A phenylalanine closes the target's chain, its aromatic ring lying at the end of a strand beside the binder. The target is a holo-[acyl-carrier-protein] synthase from Bacteria division TA06, and the binder is a 69-residue minibinder. All structures and outcomes here are computed, and no experiment backs the predicted quality of any interface.

Target sequence: MGNERSPLAQANDNPPGVGIDLVSVRRLEQVIARWGSRFLDRIFTPGEIAFCESRHSKIQSYAARLAAKEALSKALGMGLGPGMRWRDIETVARASGRPVLVCRGTAGSLVAGRTVLLSLSHTDDHAAAVVLIF

Starting binder: DNEISNILPFYKDDKLVAINKKTGNKFVFTEKQEKRLAEYAMRLMEEGKKPEEIKKSVLKKILKYLENQ

Predicted structure:
Amino acid sequence: MGNERSPLAQANDNPPGVGIDLVSVRRLEQVIARWGSRFLDRIFTPGEIAFCESRHSKIQSYAARLAAKEALSKALGMGLGPGMRWRDIETVARASGRPVLVCRGTAGSLVAGRTVLLSLSHTDDHAAAVVLIF
Amino acid sequence: DNEISNILPFYKDDKLVAINKKTGNKFVFTEKQEKRLAEYAMRLMEEGKKPEEIKKSVLKKILKYLENQ
């Protein structure tokens, strides 16, 4: 039985710890218009969908959460896909309203014992996410 | 030499806490202070700072909180 981790994962025991991503609101709107629930259900958790659907700025809320997933992927140095699922990286609002990341599966294992700070921002045109891992 | 290498931020009871491992100094962030720290990181990104520079600058900001009590 070989090592379940790739040699590159072992060589990257110290991931970058910072991820940044920008998502175009208009482009995301076009994707959602074309693919609908098939796209949403693959990318977002039920909790994220319920939250975003409750917001006046629905597409911007989705864009911010998509940016957060991509920013965490960059901070970990590992791409999203079969090995690290989109829905394993969830943005959750605390009681205060402040967004935080909850990570499960592979993403959860990679952040275990570490601290993840999330910052979200958006304009009419773009959503941005910054993720710091300590 | 590298003072920020001793800074350990972590969550306890849904609050951000920082400890300086060298001095033992501890700071517990309020929700408002944590929000300002996250906003600082975003502003640095918007100014075009490199990712590694953003993390260093955030740690230096945390060190200032630890030193100012």

In the starting model, the binder's first helix lies across target strands bearing S119 and V130, with two glutamates reaching the target's R94 and R98. Its second helix meets the target's V18, L132 and F134, and its first strand touches T115. Every mutation is in the binder, and each mutant is made from and compared with the best design so far.

What does D14F do in a loop of the binder?

Result: It is predicted to diminish binding sharply. Binder D14 has a backbone-mediated hydrogen bond with the target's R94, whereas the mutant yields no reliable model of the complex. A large, oily ring may be poorly suited to a loop beside a charged arginine. D14 stays.

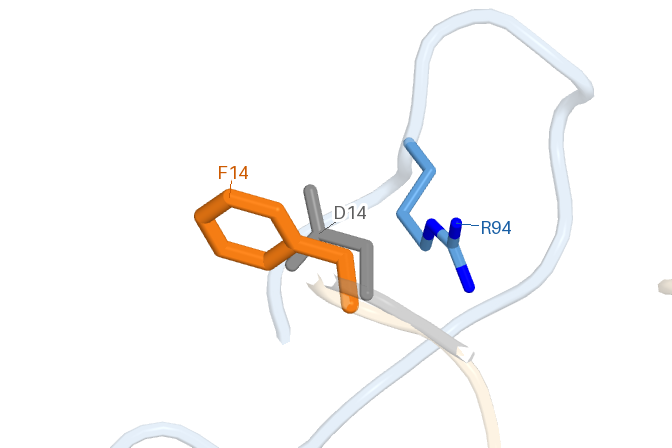
D14F beside the target's R94, with the old side chain in gray, the new one in orange and target residues in blue. The close-ups each come from a single predicted structure, whose polar contacts are dashed; the text counts only contacts that most of the models share.

How does E34M, in the first helix, fare?

Result: It scores below the starting design. Binder E34 forms salt bridges with the target's R94 and R98, while methionine only rests against R98. Binder D14 trades its hydrogen bond to R94 for a salt bridge, apparently without making up the difference. This spot may prefer a polar, charged side chain, and E34 remains.

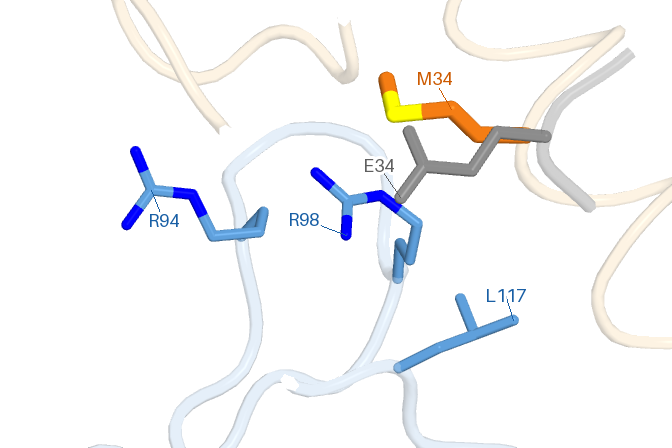
E34M with the target's R94, R98 and L117.

What about K35E, one position along?

Result: This mutant comes out ahead in the prediction. Binder K35 has no consistent contact with the target, and glutamate just grazes the target's R98. With so little contact, the likely benefit is electrostatic, as a negative charge replaces a positive one near an arginine. K35E is carried forward.

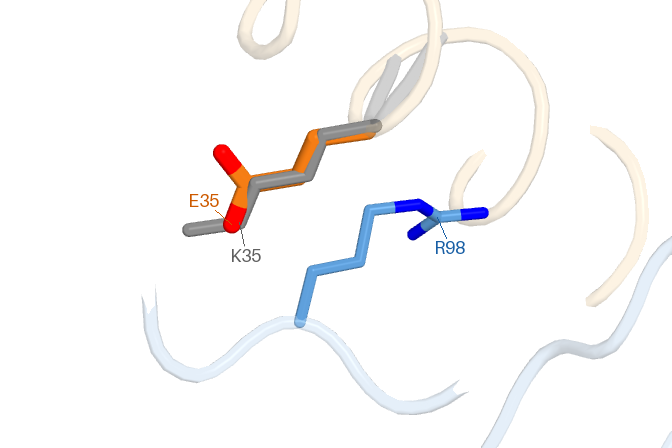
K35E near the target's R98.

Does L59I, in the second helix, make a difference?

Result: It underperforms in silico. Both leucine and isoleucine lie against the target's F134, and the mutant even adds contacts from binder P51 to target I20 and binder K55 to target L132. The contacts do not explain the drop, though isoleucine's branching near the backbone may suit the helix less well. L59 stays.

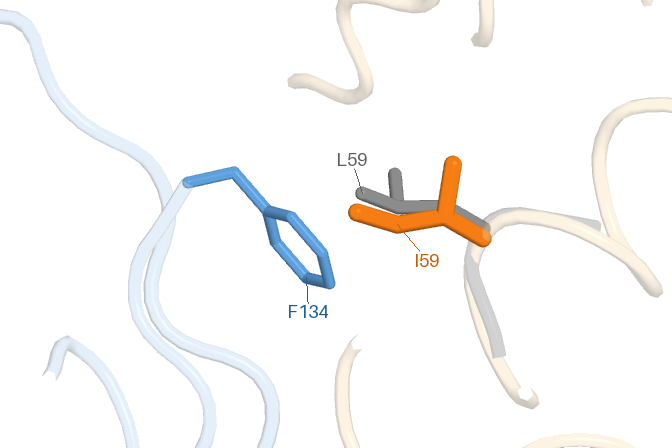
L59I beside the target's F134.

What happens with P9F/A41G, which alters the first strand and the first helix together?

Result: The pair is predicted to boost binding greatly. Binder P9 has a backbone hydrogen bond with the target's T115 and touches F134. F9 keeps F134, adds the target's P16 and pairs backbone to backbone with its N12. Binder A41 skims the target's V130 and L132, and G41 skims only V130.

The binder also shifts position. Its L8, F10 and L16 now meet the target's A11, Q10 and T115, respectively, while its Y11, D14 and E31 lose contacts with T115, R94 and S96. Phenylalanine offers both a broad ring and the backbone NH that proline lacks, but this mutant cannot divide the credit between its mutations. Both are kept.

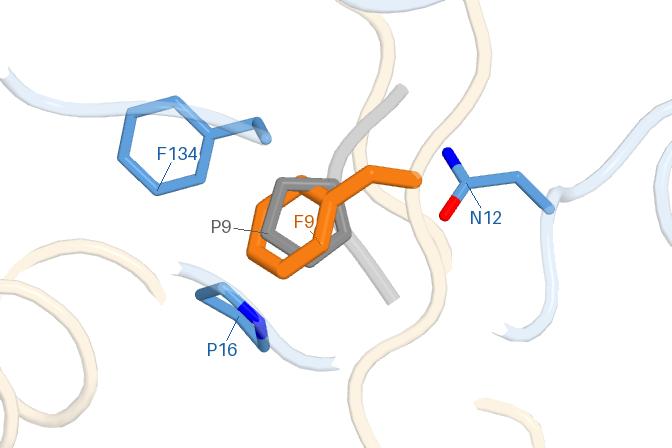
P9F with the target's N12, P16 and F134.

How does the first helix take E31Q/L37F?

Result: The mutant scores far below the best design so far. Binder E31 has a salt bridge with the target's R94 and a backbone hydrogen bond with R98, and binder L37 nestles against the target's L117 and F134. With both mutations, no dependable placement emerges. Lost charge, crowding by the ring or both could be responsible. Neither is kept.

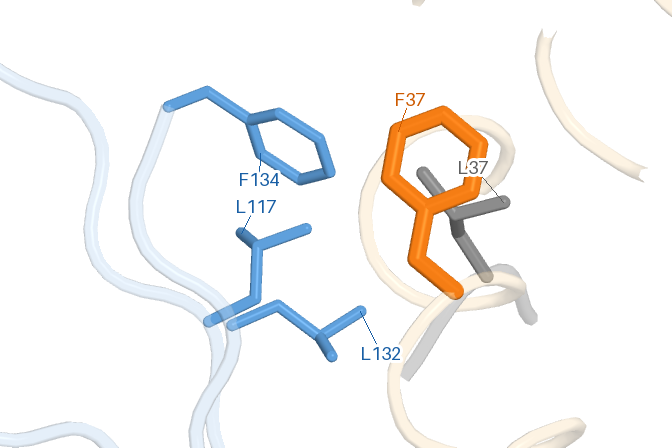
L37F with the target's L117, L132 and F134.

What follows from P51A, in the second helix?

Result: It is predicted to stabilize the complex. Binder P51 touches the target's I20, whereas alanine touches V18. Elsewhere, binder E31 gains packing and a salt bridge with the target's R98, and binder M45 reaches its D21. Replacing the rigid proline ring with a small side chain may let the helices settle more comfortably. P51A joins the design.

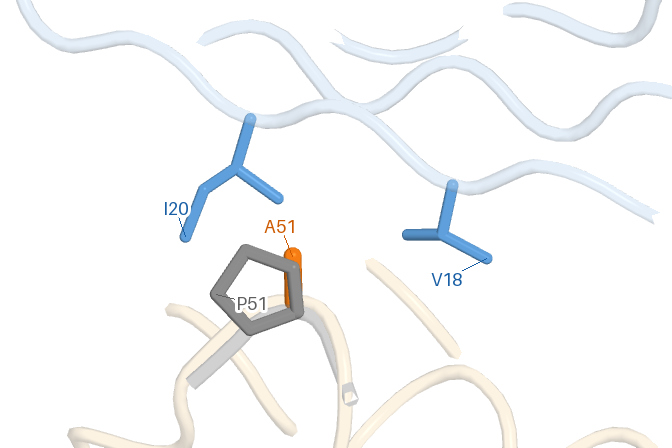
P51A beside the target's V18 and I20.

What is the effect of M42E, in the first helix?

Result: It falls far behind in the prediction. Binder M42 spreads over the target's S119, L120, S121, A128, A129 and V130, and with glutamate there is no credible model of the complex. This patch is uncharged, so burying a carboxylate on it would probably cost hydration with no opposite charge to compensate. M42 stays.

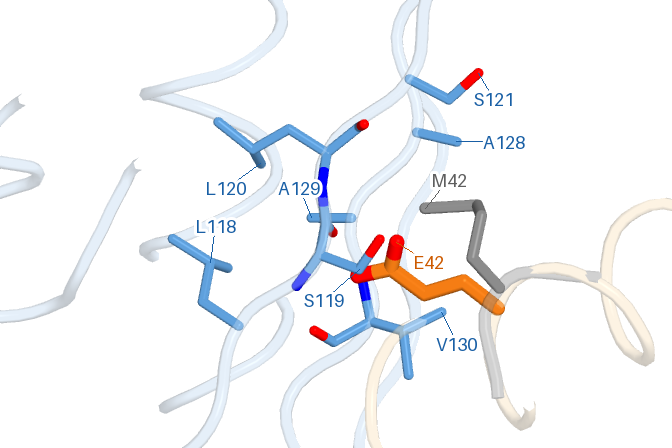
M42E with the target's L118 to S121 and A128 to V130.

Does E39K, a charge reversal in the same helix, matter?

Result: The predicted binding is essentially unchanged. Either side chain only brushes the target's S119, although binder E31 picks up a backbone hydrogen bond with the target's R98. Position 39 seems too peripheral for its charge to count for much. E39 is retained.

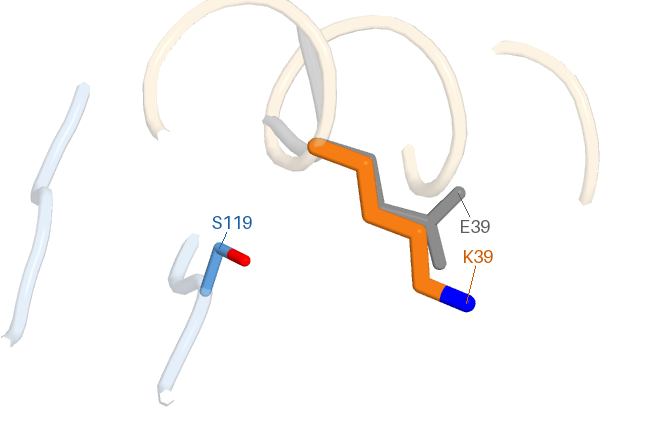
E39K near the target's S119.

How does F9V, in the first strand, compare?

Result: It is predicted to destabilize the complex severely. Valine still touches the target's F134, but gives up N12 and P16 and takes the backbone hydrogen bond with T115 that proline had. The binder moves, recovering some starting contacts, including the salt bridge from its E34 to the target's R94, while its L8 and L16 lose their packing.

Since G41 is still present, this mutant isolates the importance of F9. Valine has a backbone NH too, so the ring is probably what supports the better-scoring arrangement. F9 stays.

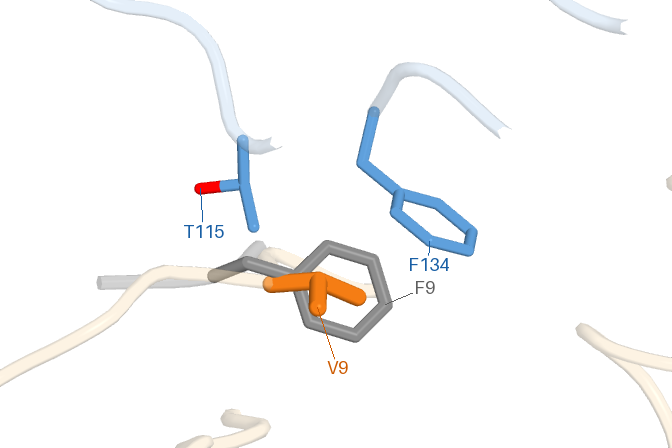
F9V with the target's T115 and F134.

What does E46N change, late in the first helix?

Result: It scores about level with the best design so far. Binder E46 hydrogen bonds to the target's S121, while the shorter asparagine makes no lasting contact. Binder L8 and E31 also lose packing against the target's A11 and R98. These interactions appear to contribute little, and the design keeps E46.

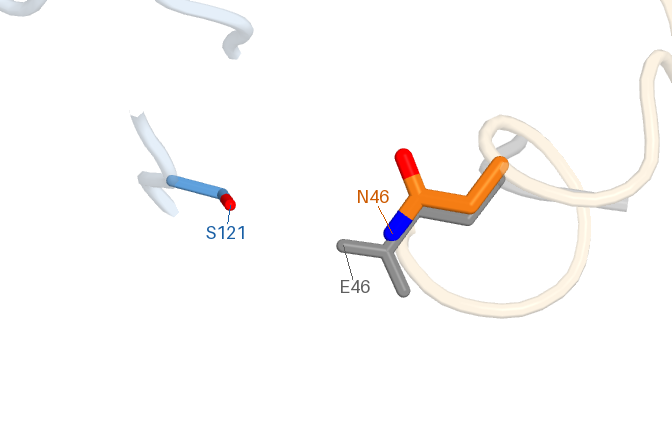
E46N near the target's S121.

What comes of I62Y, in the second helix?

Result: The mutant underperforms badly in silico. Binder I62 sits against the target's F134, but with tyrosine the complex cannot be modelled with confidence. Binder F9, L37 and other side chains already surround that ring, so there may be no room for another ring and its hydroxyl. I62 stays.

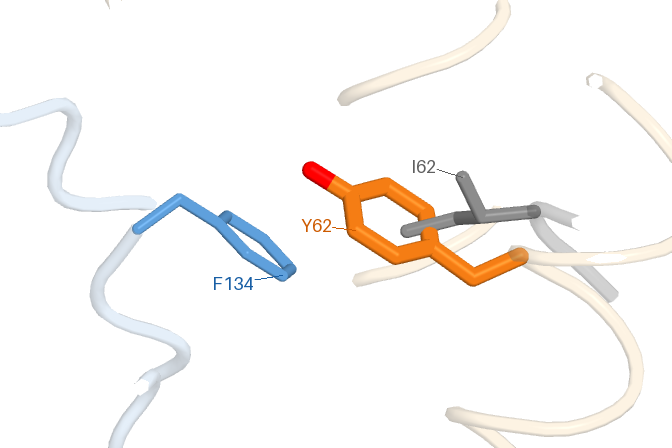
I62Y beside the target's F134.

How does M45L fare in the first helix?

Result: It comes out roughly even in the prediction. Binder M45 covers the target's I20, D21, L22, A128 and V130, and leucine keeps only I20 and V130. Binder A51 and I54 also lose touch with the target's V18 and I20, respectively. Hydrophobic cover over I20 and V130 may be most of what this position needs. M45 remains.

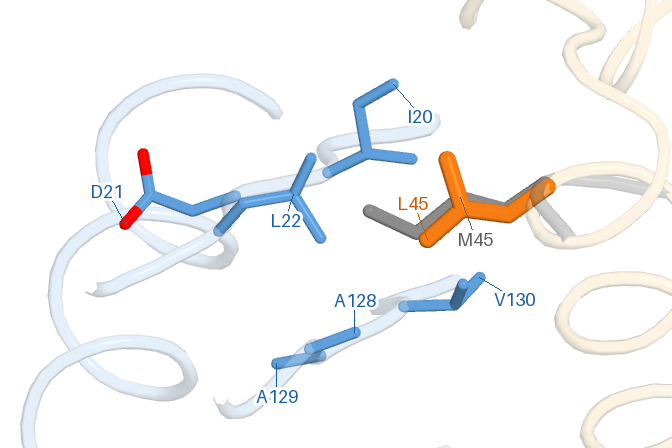
M45L with the target's I20, D21, L22 and A128 to V130.

What does Y11K do in the first strand?

Result: It outperforms the best design so far in silico. Binder Y11 makes only glancing contact with the target's G113 and T115. Lysine lies along T115 and hydrogen bonds to the backbone of the target's R114, although binder E31 loses its packing on R98. A flexible chain with a hydrogen-bond donor at its tip plausibly fits this edge better than a stiff ring. Y11K is carried forward.

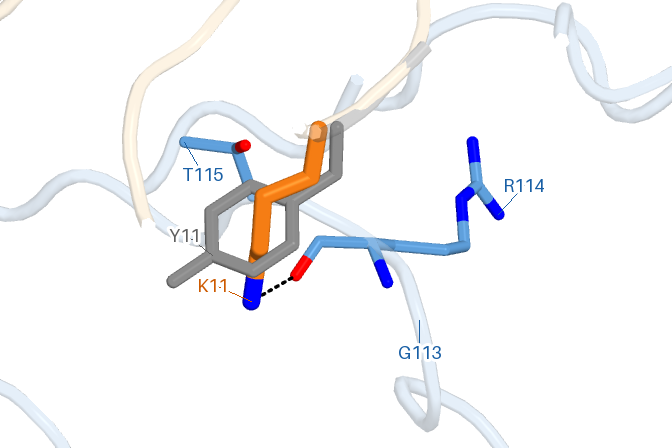
Y11K with the target's G113, R114 and T115.

What happens with M42W, in the first helix?

Result: It is predicted to diminish binding. Tryptophan covers the same target patch as methionine except for A129. Nearby, binder A38 loses the target's L117, and binder M45 loses D21 and L22, which suggests that the bulky ring props the helix away. Taken with M42E, this points to a need for a side chain both nonpolar and pliable. M42 is retained.

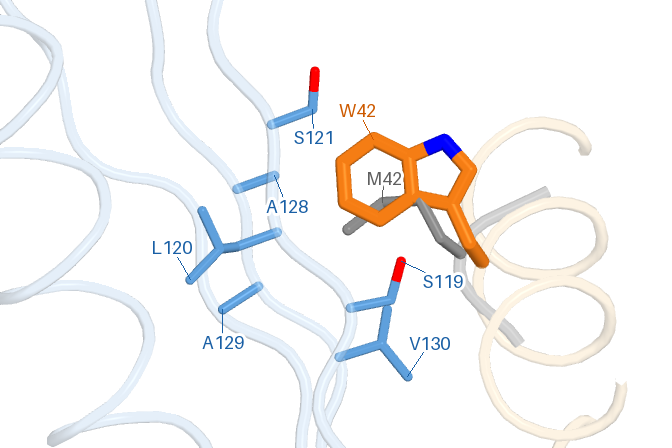
M42W with the target's S119 to S121 and A128 to V130.

How about A38N, a turn earlier in that helix?

Result: It scores far below the best design so far. Binder A38 touches only the target's L117, and asparagine extends to L118, S119 and L132 as well. However, binder L37 loses the target's L117 and binder V58 loses L132. A larger, polar group wedged among leucines probably disturbs the packing around it, so more contacts need not mean a better fit. A38 stays.

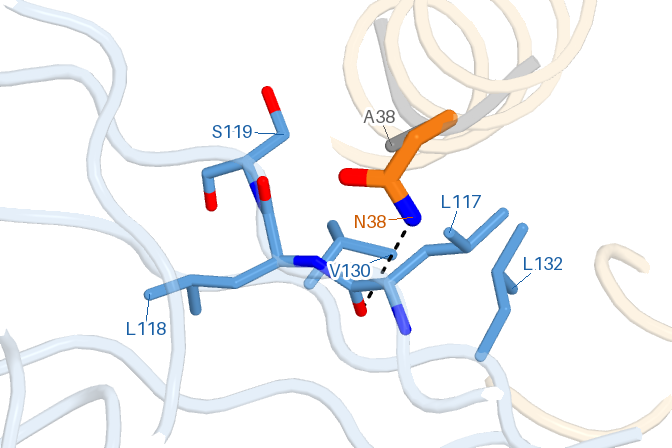
A38N with the target's L117 to S119, V130 and L132.

What does E34I do in the first helix?

Result: The mutant comes out behind in the prediction. By now binder E34 rests on the target's L117 without its early salt bridges, and isoleucine makes the same contact, so the contacts offer no explanation. Methionine and isoleucine both score below glutamate here, perhaps because a negative charge near the target's arginines helps even without direct pairing. E34 stays.

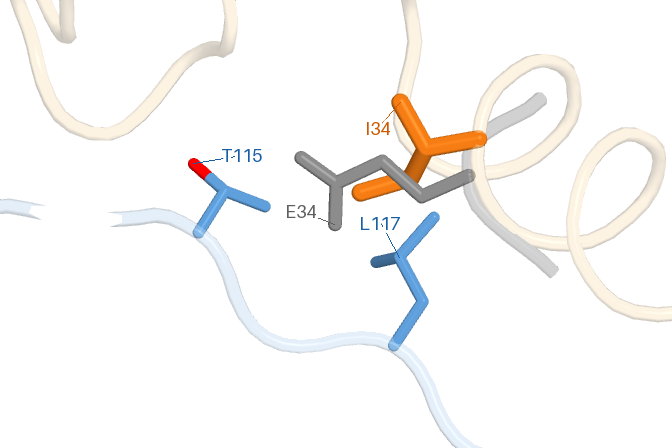
E34I with the target's T115 and L117.

Does A51S, in the second helix, shift the outcome?

Result: It performs about the same in silico. Serine touches the target's V18 just as alanine does, suggesting that a small side chain serves here with or without a hydroxyl. A51 is kept.

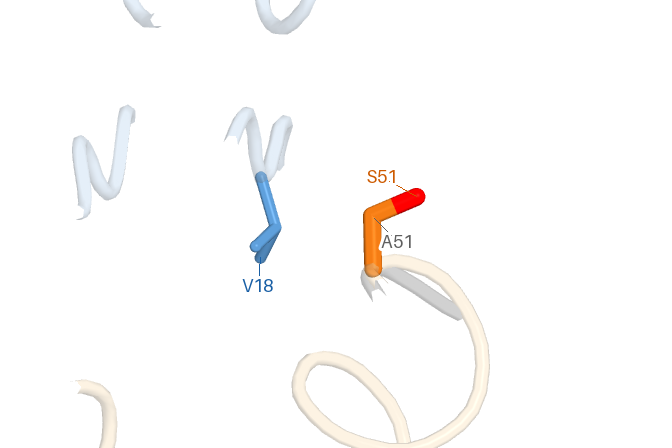
A51S beside the target's V18.

The best design overall is P9F/Y11K/K35E/A41G/P51A. It scores far above the starting binder, and its interface is predicted with confidence.

Final binder: DNEISNILFFKKDDKLVAINKKTGNKFVFTEKQEERLAEYGMRLMEEGKKAEEIKKSVLKKILKYLENQ

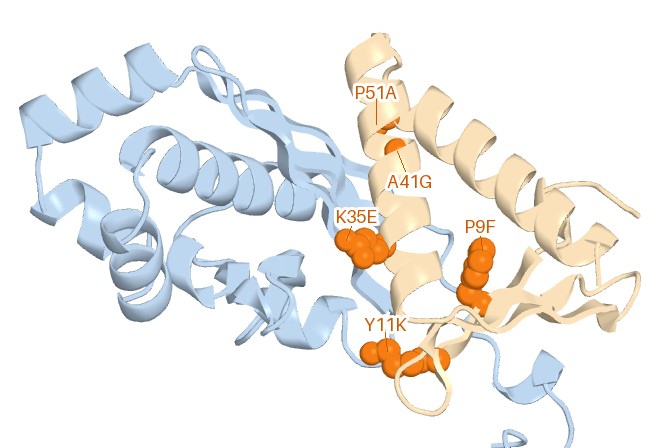
The whole final complex, with the target in pale blue, the binder in pale orange and side chains that differ from the start as orange spheres.

Against this target, the predictions favor a closely fitted hydrophobic core. Binder position 9 does best with phenylalanine, which spans the target's P16 and F134 while its backbone pairs with N12. Binder L37, V58 and I62 surround F134 with aliphatic side chains, and leucine is preferred to isoleucine at 59. Over the target's strands, the models favor a small alanine at binder position 38, a flexible methionine at 42, methionine or leucine at 45, and alanine or serine at 51. Glycine at 41 is present, but its own contribution is untested.

At the edges, the predictions favor lysine at binder position 11, reaching the backbone of the target's R114, and acidic residues at 14, 34 and 35, on the side facing R94 and R98. Binder E31 pairs with R94, though it is never mutated alone, and positions 39 and 46 tolerate the changes tried. The choices predicted to weaken binding are a charge at 42, a larger polar group at 38, bulky rings at 14, 42 or 62, a hydrophobic side chain at 34, and a smaller one in place of the ring at 9.